# A nanobody against a DUF3892 domain protein

The surface the binder covers is built from beta strands, neighboring loops and a short piece of helix, and it mixes hydrophobic, polar and charged side chains. It belongs to a DUF3892 domain-containing protein from a Betaproteobacteria bacterium. The binder is a 117-residue nanobody with three variable loops, CDR1, CDR2 and CDR3. All structures and binding outcomes described here come from computation, and none has been measured.

Target sequence: MSARRIKAVRTRRLKGNEEVTHLGEGPGSGYRWLSVREVIRAIEAGERFYIEAGSESLLLSVQKASDGRKSLAVGFEPSAELLLTLPRDPG

Starting nanobody: QVQLQESGGGLVEAGGSLRLSCLGSGLTSSPDLMGWFRQAPGKEREFVASINILFDTTNYADSVKGRFTISRDNAKNTVYLQMSSLKPEDTAVYYCAGPFGRESIVWGQGTQVTVSS

A model of the two together, with the target as the first chain:
Amino acid sequence: MSARRIKAVRTRRLKGNEEVTHLGEGPGSGYRWLSVREVIRAIEAGERFYIEAGSESLLLSVQKASDGRKSLAVGFEPSAELLLTLPRDPG
Amino acid sequence: QVQLQESGGGLVEAGGSLRLSCLGSGLTSSPDLMGWFRQAPGKEREFVASINILFDTTNYADSVKGRFTISRDNAKNTVYLQMSSLKPEDTAVYYCAGPFGRESIVWGQGTQVTVSS
């Protein structure tokens, strides 16, 4: 089974916080961009995504807030904050 | 709905060994990452060990390296924590946990480990 590596992110500032909106994947030059919602749906469909942080490969997972909203998490962290360590849009 | 149940805790003398088990049940979203955590009285829950099933790697807190081993049995859907050279400082409630793609992180109810001097 292979996993899809996330190499970059696109972000926006919302209420003073930087938030990930898209995740970039793909071999070679140029990224294929997926929205956070698309990645959540892919994980729910059984696909696997990960990032590299130093020498570690960290899996992405889906978490669900008490009000039912879904979001991404990295490893055992309850948030996607580690995604902010990735390069932004390579342009 | 995924449920996790720990077992194998108990009272053991310092220097002794225990093996904890974490049995998963419920809806089948096979976990790719499982971990053990512990919480001593008056302290916050702390990381002990994890196994990344997808990449077949393990990680340990510095305080347990060389003494604890995390492993799993694919056929039994079970994750283990082999604890050796136990110290009174290892006394805690031990929890297993795992992110399951479609669900928030699932926690077990915990199993007490007490290491007497």
């Amino acid at each position: 089974m292979s996993a899809r590596r996330i190499k970059a992110v696109r972000t926006r500032r919302l209420k003073g916080n930087e938030e990930v909106t898209h995740l970039g994947e793909g071999p070679g030059s140029g990224y294929r961009w997926l929205s956070v919602r698309e990645v959540i749906r892919a994980i729910e469909a059984g696909e696997r995504f990960y990032i590299e942080a130093g020498s570690e490969s960290l899996l992405l997972s889906v978490q669900k807030a008490s009000d039912g909203r879904k979001s991404l998490a990295v490893g055992f962290e309850p948030s996607a904050e580690l995604l902010l360590t990735l390069p932004r849009d390579p342009g | 709905q995924v449920q996790l149940q720990e077992s194998g805790g108990g009272l053991v003398e310092a220097g002794g060994s225990l093996r904890l088990s974490c049995l998963g049940s419920g809806l089948t979203s096979s976990p790719d990452l499982m971990g053990w955590f512990r919480q001593a009285p008056g302290k916050e829950r702390e990381f002990v060990a994890s196994i990344n099933i997808l990449f077949d790697t393990t990680n340990y807190a510095d305080s347990v390296k060389g003494r604890f081993t995390i492993s799993r049995d694919n056929a039994k859907n079970t994750v283990y924590l082999q604890m050796s050279s136990l110290k009174p400082e290892d006394t805690a409630v031990y929890y297993c946990a795992g992110p399951f793609g479609r669900e928030s992180i699932v926690w077990g109810q915990g199993t007490q480990v007490t290491v007497s001097s």

Residues are numbered sequentially along each chain, not by an antibody scheme. Each step makes one swap in the running best and is judged against it. At the outset, that is the starting nanobody, which the model cannot place reliably on the target.

## Positions in and around CDR1 and CDR2

Step 1 swaps D to K at position 32 in CDR1, where no contacts can yet be assigned. The charge reversal is computed to be unfavorable. The binder's position remains uncertain, so no particular interaction can be blamed, and D32 stays.

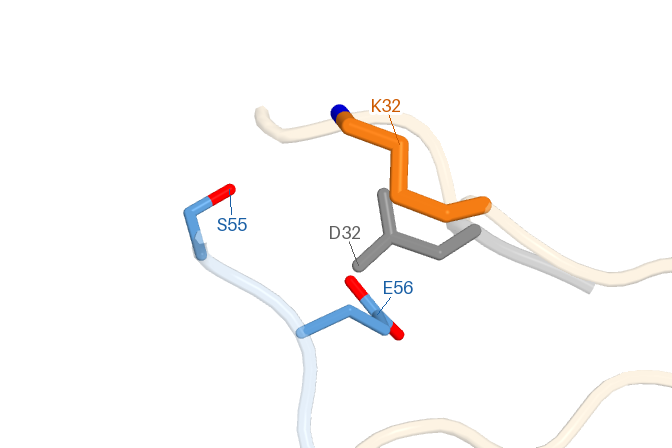
D to K at position 32 near target S55 and E56, with the old binder laid onto the new pose, the old side chain gray, the new one orange and target residues blue. Here and below, any dashes link polar atoms that lie close in one sampled model; the text follows the consensus of the predictions, so the two can differ.

Step 2 changes S to R at position 30, another CDR1 residue with no established partner. The computed effect is about neutral. Adding a long, positive side chain does not settle the binding mode, and the swap is dropped.

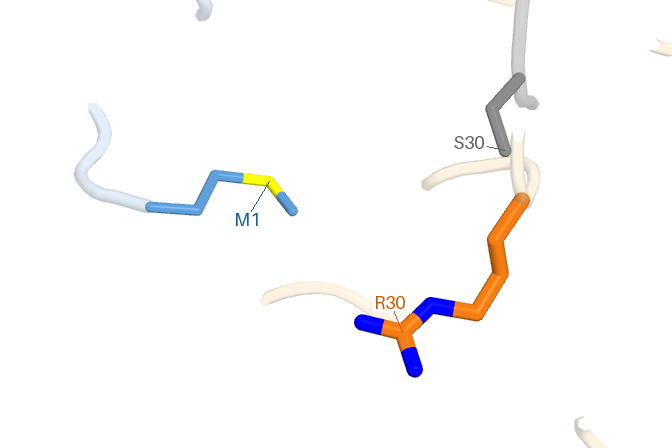
S to R at position 30, with target M1.

Step 3 tries G to L at position 35, at the end of CDR1, again without known contacts. This is computed to be unfavorable, and the placement stays unresolved. Leucine may crowd the nanobody's own structure where glycine takes up little room. G35 remains.

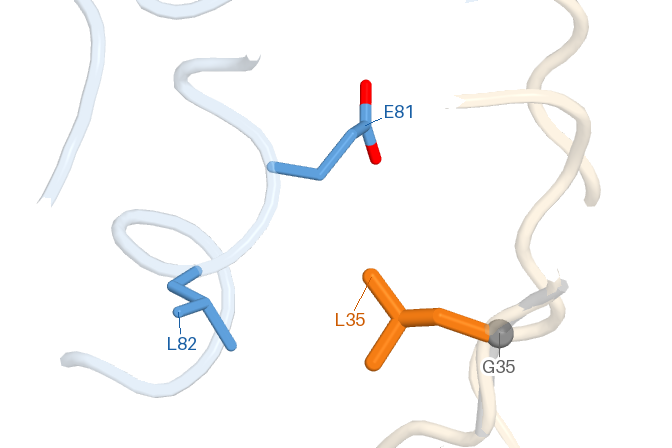
G to L at position 35, with target E81 and L82 and the old binder laid onto the new pose.

Step 4 moves to CDR2 with F to N at position 55, whose partners are as yet undefined. The result is computed to be unfavorable, so F55 stays. A large hydrophobic ring has given way to a small polar amide, but there is no dependable complex to show what is lost.

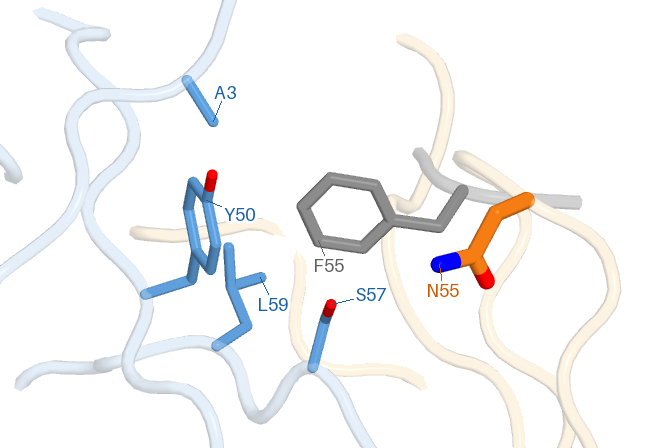
F to N at position 55, with target A3, Y50, S57 and L59.

Step 5 makes the swap N to R at position 52, also in CDR2 and also without assigned contacts. Arginine is computed to be unfavorable and is discarded. It adds both length and charge, and the uncertain model cannot say which matters.

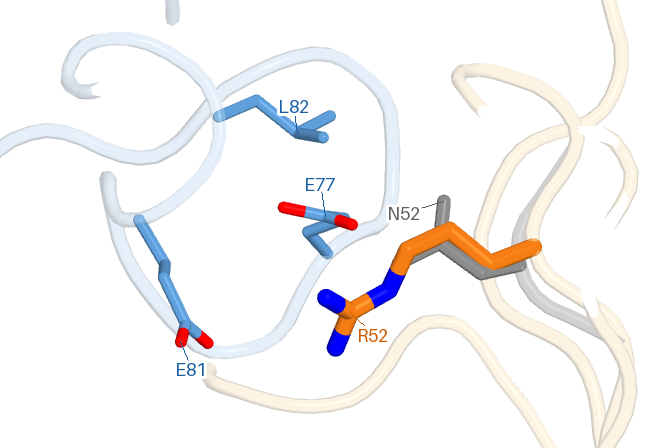
N to R at position 52, with target E77, E81 and L82 and the old binder laid onto the new pose.

Step 6 tests F to M at position 55, where the ring still has no known partner. This too is computed to be unfavorable, with no clear binding mode. Methionine is hydrophobic but flexible, so hydrophobicity alone seems insufficient to replace F55, which is retained.

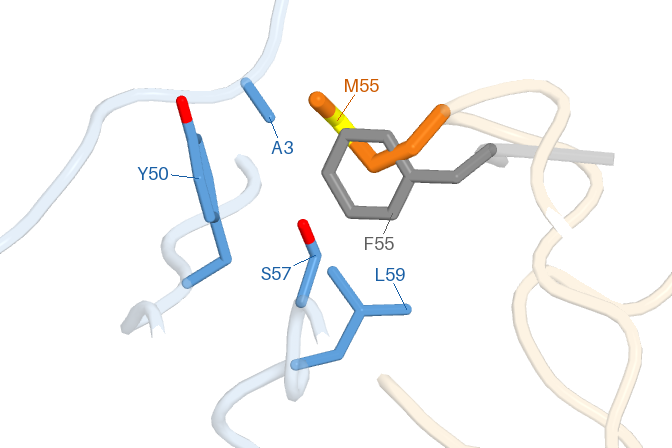
F to M at position 55, with target A3, Y50, S57 and L59.

Step 7 removes a hydroxyl of no known role through S to A at position 30 in CDR1. The swap is computed to make little difference and is not kept. The placement is still unreliable, and with arginine and alanine both tolerated, this position appears to matter little at this stage.

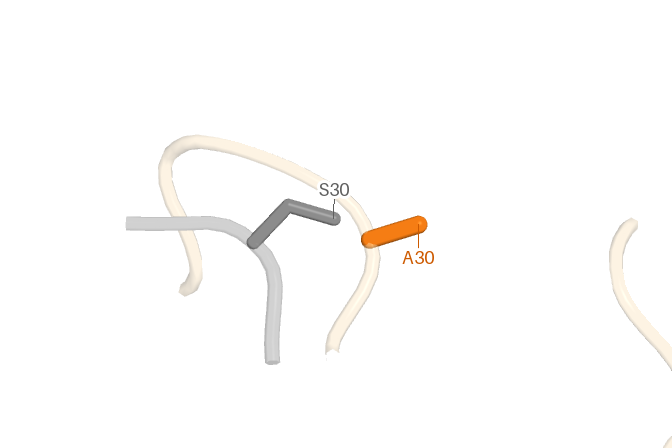
S to A at position 30, with no target residue near enough to draw.

## CDR3 and CDR1 along the target's strands

Step 8 swaps S to G at position 104 in CDR3, where serine has no assignable contacts. The change is computed to be strongly favorable and becomes the running best. The model now places the nanobody with confidence, and the backbone of G104 hydrogen-bonds to the backbone of target V62, in a strand. Glycine has no side chain and can adopt backbone angles that other residues find costly. Either property could let the loop come close enough to make this bond.

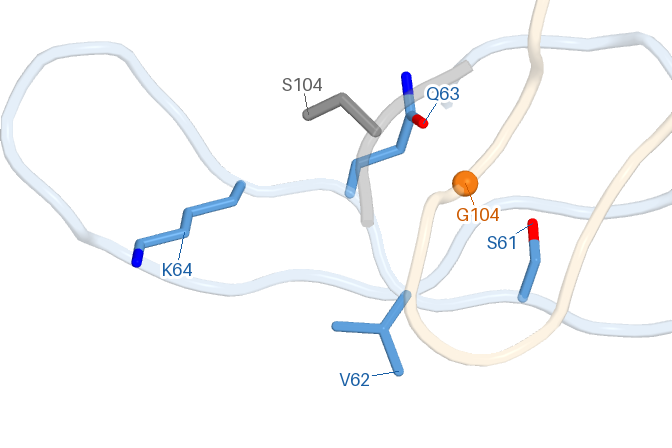
S to G at position 104, with target S61, V62, Q63 and K64.

Step 9 changes L to Q at position 33 in CDR1, where leucine rests against target F76. Glutamine is computed to be favorable and joins G104 in the running best. It keeps the contact with F76, adds one with target L59, and hydrogen-bonds to the L59 backbone. The likely advantage is its two-part chemistry: the carbon stem can lie against hydrophobic groups while the amide tip satisfies a backbone polar group, which leucine's side chain cannot do.

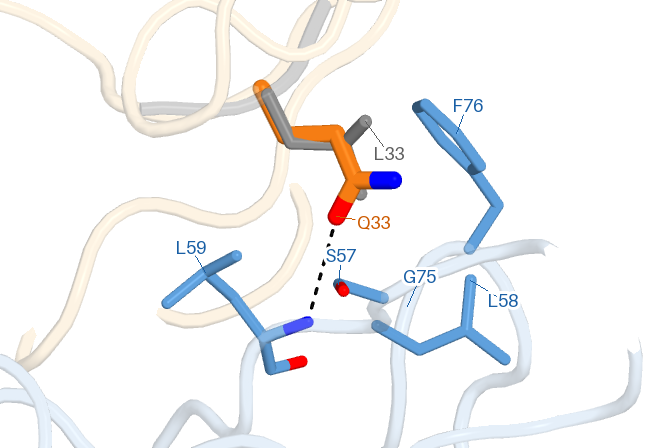
L to Q at position 33, with target S57, L58, L59, G75 and F76.

Step 10 tries G to M at position 98 in CDR3, where glycine only grazes target F76. The swap is computed to be strongly unfavorable and is rejected. For all its size, methionine makes no more than the same faint contact. Elsewhere, binder A97 meets F76 and binder I105 leaves target A73. These shifts do not explain so large a penalty, though the extra bulk may strain the base of the loop.

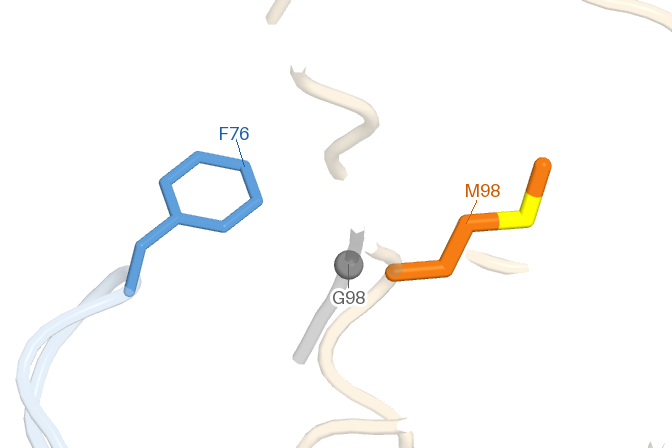
G to M at position 98, with target F76.

Step 11 makes the swap G to A at position 101 in CDR3, whose backbone hydrogen-bonds to that of target V62. The computed outcome is essentially unchanged, so G101 stays. Alanine preserves the bond, and binder E103 also forms a backbone bond with V62, while binder I105 loses touch with target A73 and E77. A methyl group seems to fit here, with gains and losses perhaps cancelling.

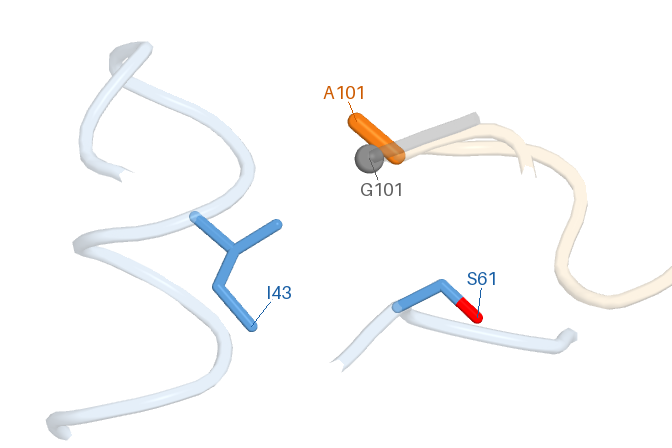
G to A at position 101, with target I43 and S61.

Step 12 tests G to D at position 104, the other CDR3 glycine bonded to the backbone of target V62. Aspartate is computed to be strongly unfavorable, and G104 is retained. The model can no longer place the binder reliably, just as with the original serine. Since a neutral side chain and a charged one both fare poorly, the position probably needs glycine's small size or backbone freedom.

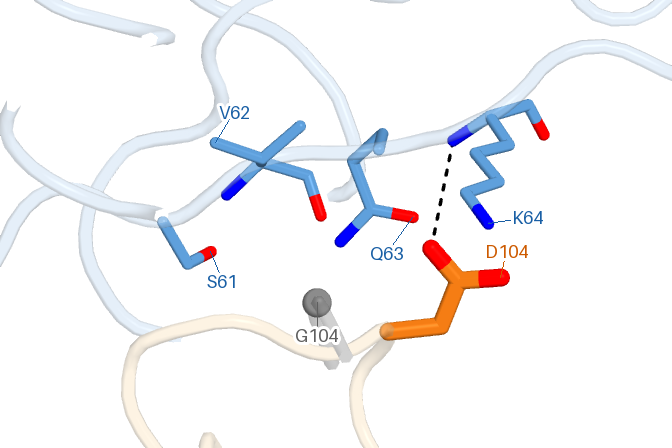
G to D at position 104, with target S61, V62, Q63 and K64.

## Side chains across the three loops

Step 13 swaps D to Y at position 32 in CDR1. In the running best, aspartate lies against target R48 and L59 and forms a salt bridge with R48. The change is computed to be strongly unfavorable, so D32 stays. Tyrosine touches both residues but cannot make the salt bridge; binder A97 also reaches target F76, and binder I105 parts from target A73. Together with the lysine result in step 1, this suggests that a negative charge facing R48 matters more than added contact surface.

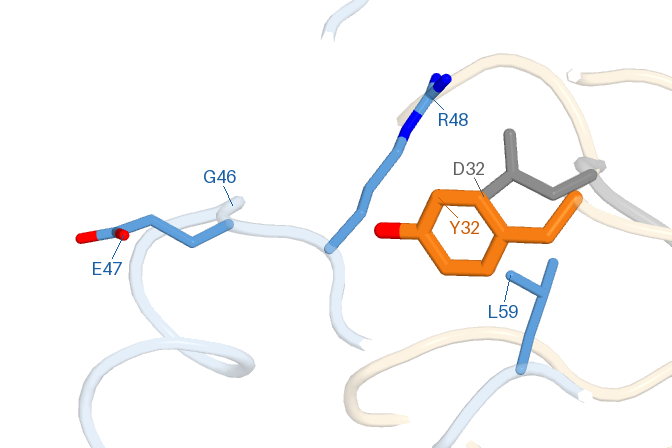
D to Y at position 32, with target G46, E47, R48 and L59.

Step 14 changes F to V at position 100 in CDR3, where phenylalanine just brushes target S61. The effect is computed to be roughly neutral, and the swap is not adopted. Valine makes the same marginal contact, so the ring apparently contributes little. A large hydrophobic residue in a binding loop need not be an anchor.

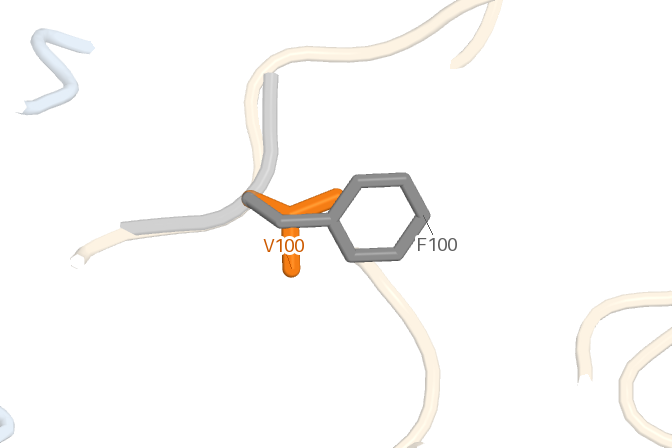
F to V at position 100, with no target residue near enough to draw.

Step 15 tries F to W at position 55 in CDR2, where the ring now sits against target Y50 and S57. Tryptophan is computed to be unfavorable and is set aside. It keeps those contacts and adds target A3, so lost contacts do not account for the result. As asparagine and methionine also fell short, albeit before the binder had a settled position, phenylalanine's particular size and shape may suit this site.

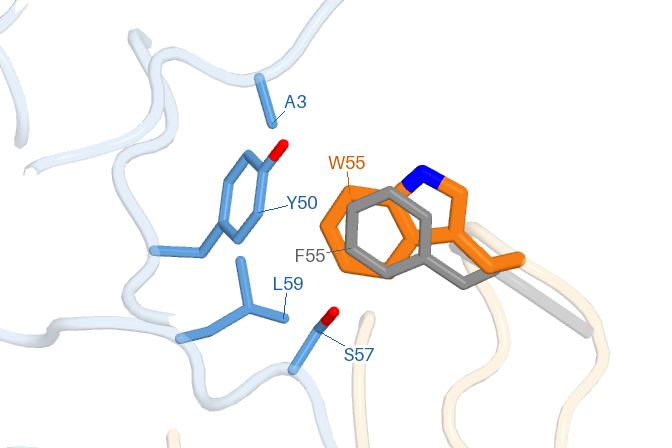
F to W at position 55, with target A3, Y50, S57 and L59.

Step 16 makes the swap P to V at position 99 in CDR3, where proline lies against target G75 and F76. This is computed to be favorable, and V99 enters the running best. Valine touches the same residues, and the new contacts appear elsewhere: binder L54 and F55 reach target L59, and binder A97 meets F76. Removing proline's backbone constraint while keeping a compact hydrophobic group may let the whole nanobody sit more snugly.

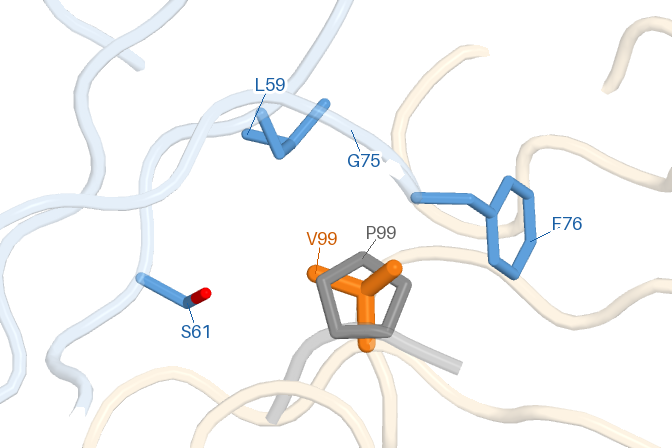
P to V at position 99, with target L59, S61, G75 and F76.

Step 17 tests N to L at position 52 in CDR2, where asparagine hydrogen-bonds to the backbone of target S57. The swap is computed to be strongly unfavorable, and N52 remains. Leucine touches S57 without making the bond. Binder Q33 also loses its hydrogen bond and contact with target L59, and binder F55 loses L59 as well. Given that arginine was also unfavorable, a short polar side chain seems to be needed, probably to hold the neighboring residues against the strand.

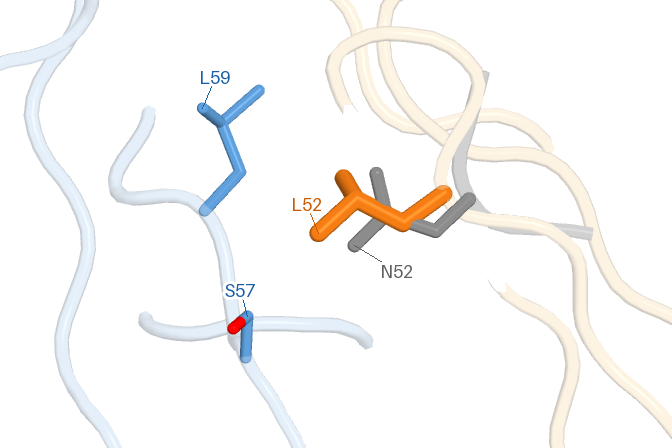
N to L at position 52, with target S57 and L59.

## The assembled interface

The best design overall carries three swaps: S to G at position 104, L to Q at position 33 and P to V at position 99. Its predicted binding is far better than that of the starting nanobody, and its interface is modelled with confidence.

Final nanobody: QVQLQESGGGLVEAGGSLRLSCLGSGLTSSPDQMGWFRQAPGKEREFVASINILFDTTNYADSVKGRFTISRDNAKNTVYLQMSSLKPEDTAVYYCAGVFGREGIVWGQGTQVTVSS

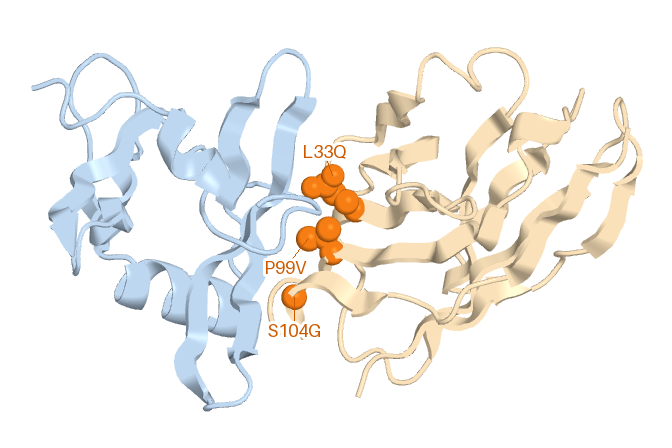
The whole final complex, with the target pale blue, the binder pale orange and the side chains that differ from the start as orange spheres.

## What this target wants from a binder

The predictions favor a binder that hydrogen-bonds to the backbone of the target's strands. Binder N52 bonds to target S57 and binder Q33 to target L59, so amide side chains suit both positions. Binder G101 and G104 bond to target V62 through their own backbones. Position 101 tolerates alanine, whereas position 104 favors glycine over both alternatives tried.

Hydrophobic contact centers on target F76 and L59. Binder Q33, F37, S50, A97, V99 and I105 surround F76, with valine preferred to proline at position 99. Binder L54 and F55 help cover L59, and phenylalanine is the best residue tried at position 55. The model also favors an acidic residue at binder position 32, opposite target R48. Binder N59 hydrogen-bonds to target E56 and binder R102 lies against target E44, but no swap tests either contact.

The predictions argue against bulk at binder positions 35 and 98, a side chain at 104, loss of the negative charge at 32, and a hydrophobic or long charged residue at 52. Positions 30 and 100 appear permissive, though the swaps tried there bring no predicted gain.